# Editing a minibinder against a type I restriction enzyme R protein domain

How can a small protein cover a greasy patch while also satisfying the charged groups around it? This site poses that problem, with helical alanines, isoleucines and aromatics bordered by arginines and aspartates. The target is a type I restriction enzyme R protein N-terminal domain-containing protein from Nitrospirota, possibly just one domain of it. All structures and binding effects here are predicted in silico, not measured.

Target: MDEYLSHIGLTQVQRRVVDFLISHKGYSNEDIEVNREFKIDLLDASFNARADIALKIEGKIFCIIKCVMNSLESWERHSIAFGRVVESYQIPYAIITDSENARVLDVVEGKLISEGLDSIPSRTDARKFINEKAFSPYSKEKAEREKRILYAFDAIGCSTNLD

Starting 92-residue minibinder: GKEEEISEDRREWVKKLKKKLEQMIFIISRLMDISDEEKDEARSFKQLVEQRVRRLERKDKSDDETFEKAIKQFKKEAKEFFNEFVDEVDED

Co-folded model of the target and the binder:
């Protein structure tokens, strides 16, 4: 049953992005996880959040990527919340892309840094960032709100087989 | 047959969606430090969700294109509302 109305498109977008990362940005397969799940515990619920792509250097996730068909801007707040709360530290970069364009976000500051596929950090850039930055946890007292925002995006349209 | 199987799959999908949205509404209503205006907006969102779920339930025997279009429209409207809601909450 094809209940999964856009899953083929997201899989295609995801594949194109992985190919781009490898062919144009210097990443290897070992740097890239696809469909990486994180268990998120709220005070009164739990759920799994999924990163379409996670970029790692030396075992540390420095970037998560959401692959969408359109409306990149409408996913910025979701991606910021995601990067703030899914690990024990804030993942510094979040990217939203449809494989033609990209919006690169600073998770810590909650701001757009740059646009375009060419602005996606290269592996060399990533190593420099990791050597220069301390990855700190998000505020424990603010984390519950971010997790609830993330949960709400999941309920609306982040169910795997509905988008 | 195949038509009955598709309808049962859609009915189950709508049931899951309804449950997730009810949980989401419960979670949103417990966001810390939201104003009375924001609570009223969450109530309005609940009404939108209930209305759209009823429409989806009525379309469970429609053709695939009509059902798919209804789902996409619902997700678009819900996401737009939630982004506006969060923007307002962030400003507080």
């Amino acid at each position: 049953m094809d209940e999964y109305l856009s899953h083929i498109g997201l899989t295609q977008v995801q594949r194109r992005v992985v190919d781009f990362l490898i062919s144009h940005k210097g990443y290897s397969n070992e740097d890239i996880e696809v469909n990486r799940e994180f268990k998120i515990d709220l005070l009164d619920a739990s759920f799994n959040a999924r990163a379409d792509i996670a970029l790692k250097i030396e075992g540390k996730i420095f970037c998560i990527i959401k692959c969408v068909m359109n409306s990149l801007e409408s996913w910025e707040r979701h991606s910021i919340a995601f990067g703030r709360v899914v690990e024990s530290y804030q993942i510094p970069y979040a990217i939203i892309t449809d494989s033609e364009n990209a919006r690169v976000l600073d998770v810590v500051e909650g701001k757009l840094i740059s646009e375009g596929l060419d602005s996606i950090p290269s592996r060399t850039d990533a190593r420099k960032f990791i050597n220069e930055k301390a990855f700190s946890p998000y505020s424990k007292e603010k984390a519950e709100r971010e997790k609830r925002i993330l949960y709400a995006f999941d309920a609306i349209g982040c169910s795997t087989n509905l988008d | 047959g195949k038509e009955e199987e598709i309808s049962e799959d859609r009915r189950e999908w709508v049931k899951k969606l309804k449950k997730k949205l009810e949980q989401m509404i419960f979670i949103i209503s417990r966001l810390m430090d939201i104003s009375d205006e924001e609570k009223d907006e969450a109530r309005s969102f609940k009404q939108l969700v209930e209305q759209r779920v009823r429409r989806l339930e009525r379309k469970d025997k429609s053709d695939d294109e009509t059902f798919e279009k209804a789902i996409k429209q619902f997700k678009k409207e819900a996401k737009e509302f939630f982004n506006e809601f969060v923007d307002e909450v962030d400003e507080d």

The binder faces the target with helix 1, the following loop and helix 3. Every edit is to the binder, and each step builds on and is compared with the current lead, the best design so far.

## Step 1: R30Q

R30, on helix 1, forms a salt bridge with target D44. What does a neutral glutamine do here?

Result: Predicted affinity is higher, and R30Q enters the current lead. Q30 has no lasting target contact, while binder K16 now meets target D163. The bridge appears dispensable, perhaps because water competes for it.

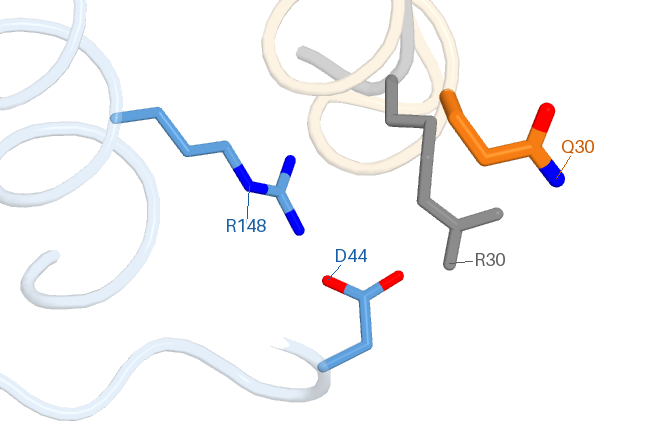
R30Q near target D44 and R148, with the old side chain gray, the new one orange and target residues blue. Each close-up shows one of several predicted models, with close polar atoms joined by dashes; the text follows the consensus of the predictions, so the two can differ.

## Step 2: W13V

W13, on helix 1, rests against target S159 and L162. How does the smaller valine compare?

Result: Predicted affinity is far lower, so W13 stays. V13 makes no steady contact, the binder shifts, and its M24 leaves target Y151 and A155. The large ring may help position the helix.

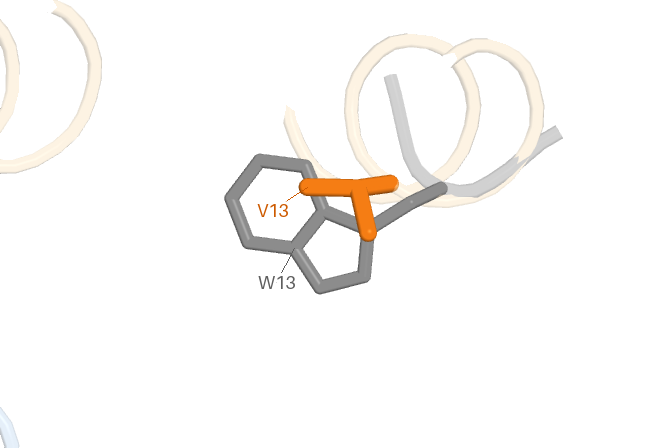
W13V, with the old binder laid onto the new pose and no target residue near enough to draw.

## Step 3: N83Q

N83, on helix 3, hydrogen-bonds to the backbone of target S74 and lies against F153. Does an extra methylene matter?

Result: The edit is predicted to diminish binding and is dropped. Q83 only grazes target S74, R77 and F153. Asparagine's length probably places the amide where the backbone needs it.

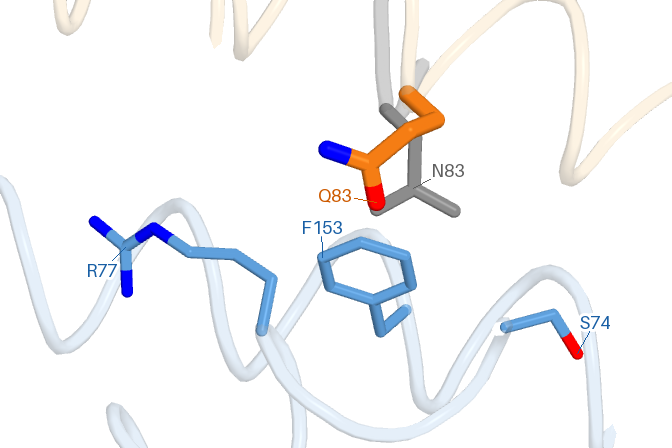
N83Q with target S74, R77 and F153.

## Step 4: A78Y/D90W

On helix 3, A78 touches target I156 and D90 pairs with R77. What happens when both become aromatic?

Result: The pair is expected to reduce affinity and is not kept. Y78 contacts target A152 and I156, hydrogen-bonding to the former's backbone, and W90 meets R145 and I149. However, the R77 bridge disappears, binder I28 loses A152 and binder F82 loses I156. The new rings may displace useful packing.

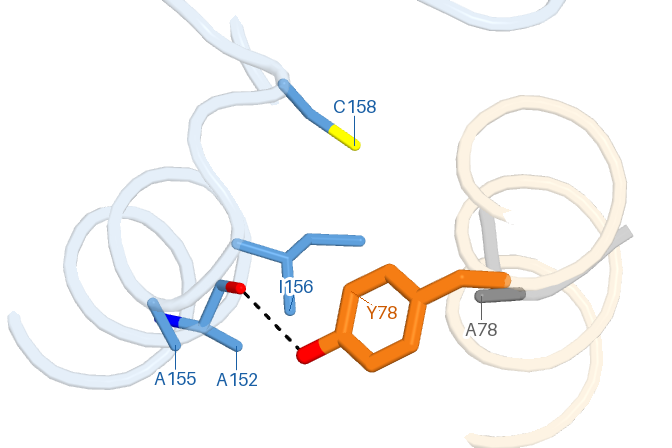
A78Y with target A152, A155, I156 and C158.

## Step 5: L17I/M24W

On helix 1, L17 touches target L162, while M24 spans Y151, A152, A155 and I156. How do isoleucine and tryptophan fare?

Result: Predicted affinity falls sharply, and no reliable pose emerges. A rigid indole may not fit where flexible methionine does, though L17I could also contribute. Both edits are discarded.

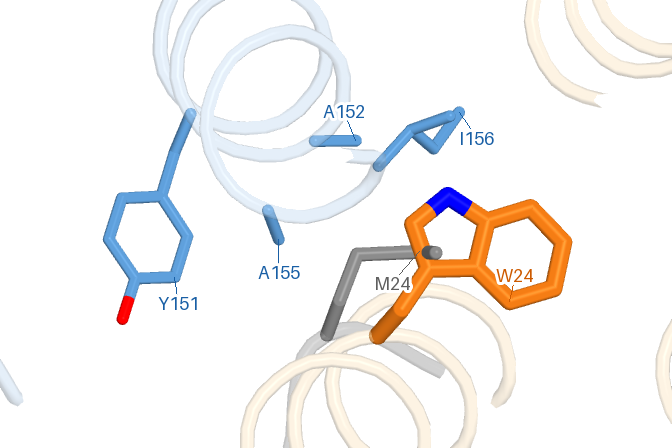
M24W with target Y151, A152, A155 and I156.

## Step 6: V86A

V86, on helix 3, nestles against target R77 and I149. What follows from removing two methyl groups?

Result: V86A is predicted to diminish binding greatly, leaving the pose uncertain. Valine presumably fills a space that alanine cannot, and it stays.

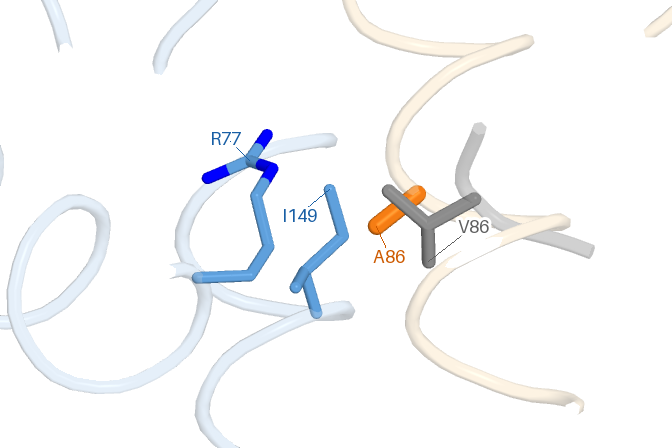
V86A with target R77 and I149.

## Step 7: L31S/N83P

Loop residue L31 leans on target R148, and N83 engages the S74 backbone and F153. What do serine and proline bring?

Result: Predicted affinity is much lower, with no dependable pose, and the pair is dropped. Serine offers less nonpolar surface, while proline removes the amide and may distort helix 3. Either could be responsible.

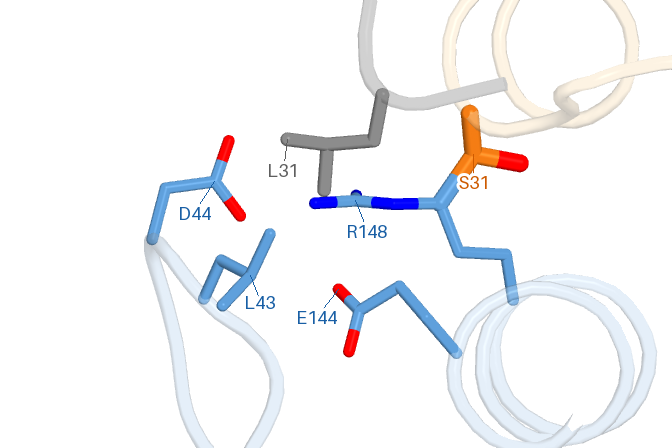
L31S with target L43, D44, E144 and R148.

## Step 8: K16E/K79R

K16, on helix 1, touches target L162 and D163. K79, on helix 3, hydrogen-bonds to S74 and lies along W75 and F153. What if one charge is reversed and the other preserved?

Result: Predicted affinity is about the same, so the current lead stands. E16 has no steady contact, and binder I28 loses target A152. R79 repeats lysine's contacts, suggesting that either long, basic side chain fits.

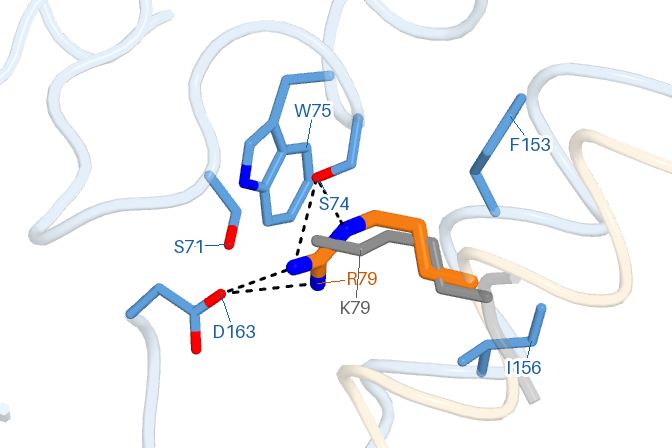
K79R with nearby target residues including S74, W75 and F153.

## Step 9: L31Q

L31 sits against target R148. How does a polar side chain of similar size compare?

Result: This edit is expected to reduce affinity severely, and the binder cannot be placed reliably. L31 remains, probably because its nonpolar surface suits the hydrocarbon stem of arginine.

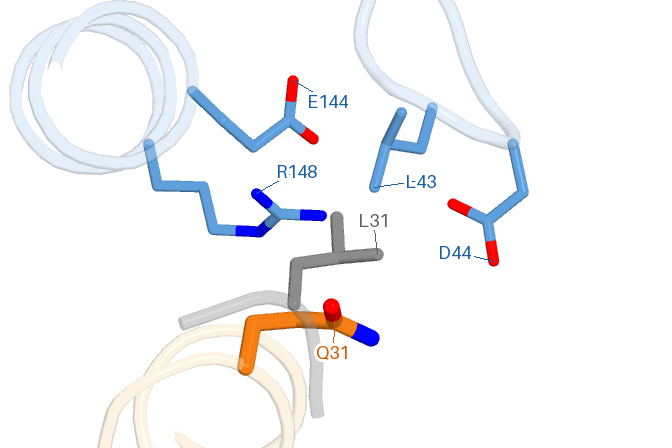
L31Q with target L43, D44, E144 and R148.

## Step 10: D90S

D90 forms a salt bridge with target R77. What changes with a small, neutral serine?

Result: Predicted affinity is lower, and D90 is retained. S90 merely brushes target R77 and R145. As with step 4, the loss is consistent with a useful charge pair here.

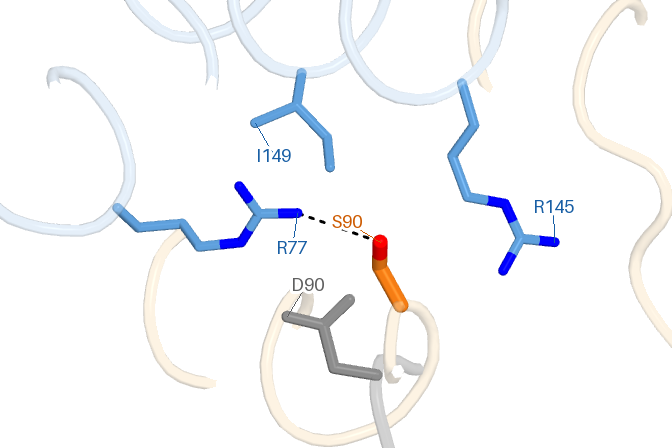
D90S with target R77, R145 and I149.

## Step 11: A78Y/K79E

A78 meets target I156, and K79 meets S74, W75 and F153. How does the site respond to tyrosine beside glutamate?

Result: The combination is predicted to diminish binding drastically, gives no trustworthy pose and is dropped. Since Y78 allows a pose in step 4, suspicion falls on glutamate, which cannot donate lysine's hydrogen bond, though K79E is never tested alone.

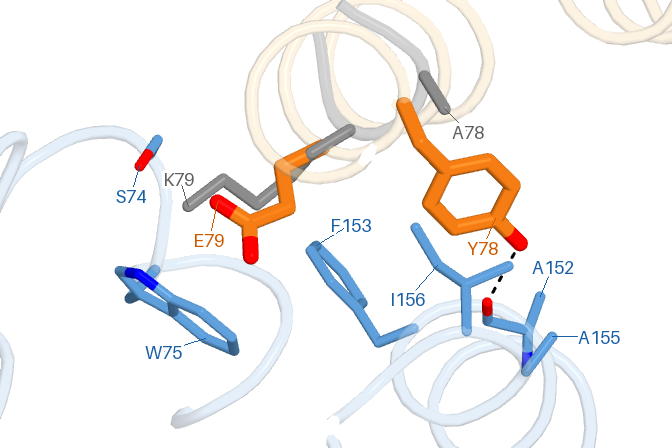
K79E and A78Y with target S74, W75, A152, F153, A155 and I156.

## Step 12: K72Y/V89L

On helix 3, K72 has no steady target contact, while V89 touches target R145 and hydrogen-bonds to it through the binder backbone. What do tyrosine and leucine offer?

Result: Together they are expected to enhance affinity, and both join the current lead. Y72 just reaches target N70, and L89 keeps the backbone bond. These modest contacts do not explain the gain or assign it to either edit.

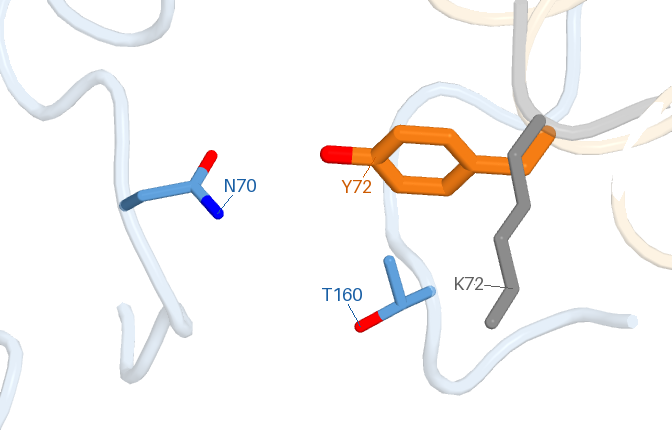
K72Y with target N70 and T160.

## Step 13: K79P/E80S

K79 now contacts target S74, W75, F153 and C158, while its neighbour E80 has no lasting partner. What is the effect of proline and serine?

Result: Predicted affinity drops steeply, with no credible pose, so neither is kept. Proline probably disrupts helix 3 as well as removing lysine's contacts, but serine's share is unknown.

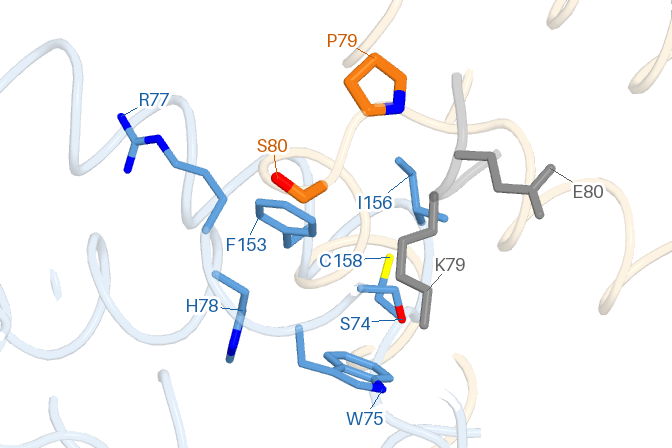
K79P and E80S, laid onto the earlier design's pose, with target residues including S74, W75 and F153.

## Step 14: I28A/Y72R

I28, on helix 1, rests on target A152, and Y72 skims N70. How do alanine and arginine compare?

Result: Predicted affinity is far lower, and the current lead holds. R72 gains a salt bridge with target D2, but A28 leaves A152 and scarcely reaches R148. Lost nonpolar packing may outweigh the new bridge, though the edits are not separated.

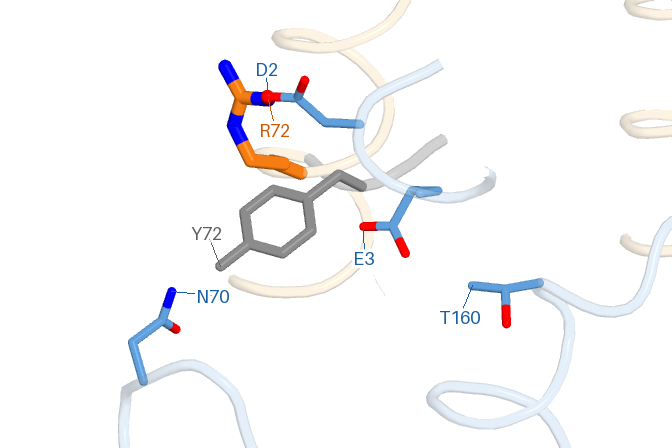
Y72R with target D2, E3, N70 and T160.

## Step 15: K20L/N83F

K20, on helix 1, pairs with target D154 and touches A155, while N83 engages the S74 backbone and F153. What if both turn hydrophobic?

Result: The pair is expected to reduce affinity greatly and is set aside, with the pose unresolved. Neither new side chain can hydrogen-bond, so losing either polar anchor could explain it.

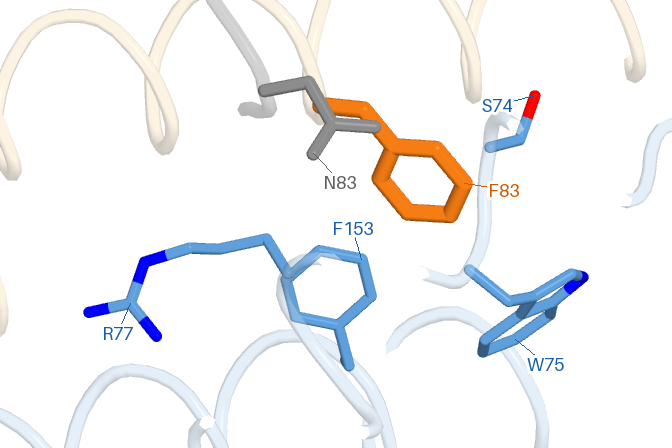
N83F with target S74, W75, R77 and F153.

## Step 16: I28W/V86Y

I28 covers target A152, and V86 meets R77 and I149. How do large aromatics behave in their place?

Result: Much lower predicted affinity and no reliable pose rule this pair out. Crowding at either position is plausible. Taken with steps 6 and 14, this suggests that both prefer medium-sized side chains.

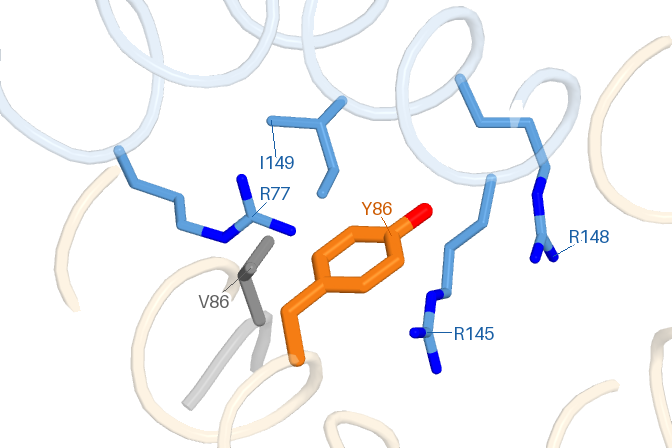
V86Y with target R77, R145, R148 and I149.

## Step 17: K20R/K79R

K20 contacts target D154 and A155, and K79 contacts S74, W75, F153 and C158. Does it matter which basic residue sits at these positions?

Result: The double edit is predicted to boost binding and becomes the current lead. R20 trades the D154 bridge for a hydrogen bond to the A155 backbone, while R79 keeps S74, W75 and F153. Arginine's reach and extra donors may help, but neither edit is isolated.

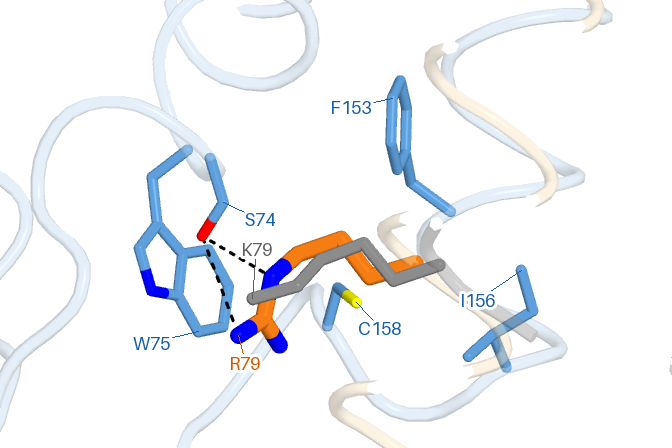
K79R with target S74, W75, F153, I156 and C158.

## Step 18: L17K/E68K

L17, on helix 1, now has no steady contact, and E68, on helix 3, grazes target Y4. What do two lysines change?

Result: Predicted affinity is lower, so neither is adopted. K68 touches target L5, and K17 hydrogen-bonds to the A155 backbone, while binder R20 loses that bond and pairs with D154. K17 may be competing for R20's partner.

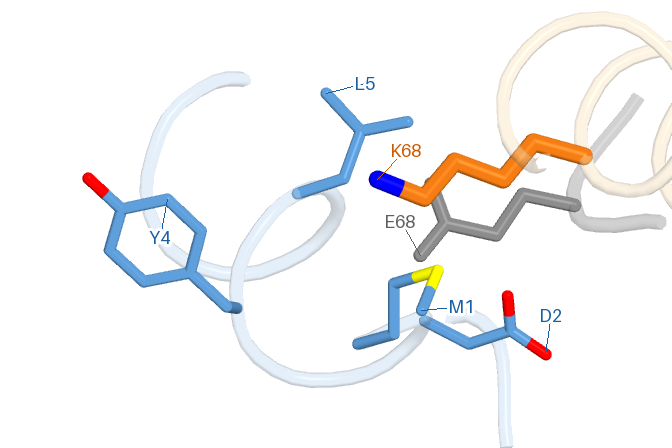
E68K with target M1, D2, Y4 and L5.

## The final design

The best design comes from step 17 and carries K20R/R30Q/K72Y/K79R/V89L. Its predicted affinity is far higher than the starting design's, and its interface is modelled with confidence.

Final sequence: GKEEEISEDRREWVKKLKKRLEQMIFIISQLMDISDEEKDEARSFKQLVEQRVRRLERKDKSDDETFEKAIYQFKKEAREFFNEFVDELDED

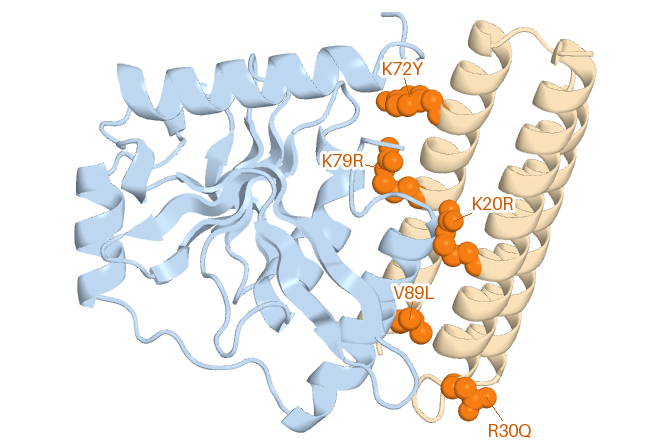
The final complex, with the target pale blue, the binder pale orange and side chains that differ from the start as orange spheres.

## What does this target want?

The predictions favor a close nonpolar fit. Binder L21, M24, I27, I28, A78, F82 and V86 cover the target helix bearing I149, A152, F153 and I156, while L31 lies against R148. Of these, L31 and V86 have direct support from single edits, as does bulky W13, despite its absence from the final contacts.

Around this core, they favor well-placed polar groups on the binder: asparagine at 83 for the target's S74 backbone, aspartate at 90 for R77, and arginines at 20 and 79 for A155 and S74. Neutral glutamine is preferred to arginine at 30, and Y72 and L89 are supported as a pair.

They disfavor shrinking 13 or 86 and making 31 polar. Combined edits also caution against large aromatics at 24, 28, 78 or 86, glutamate at 79, and proline within helix 3.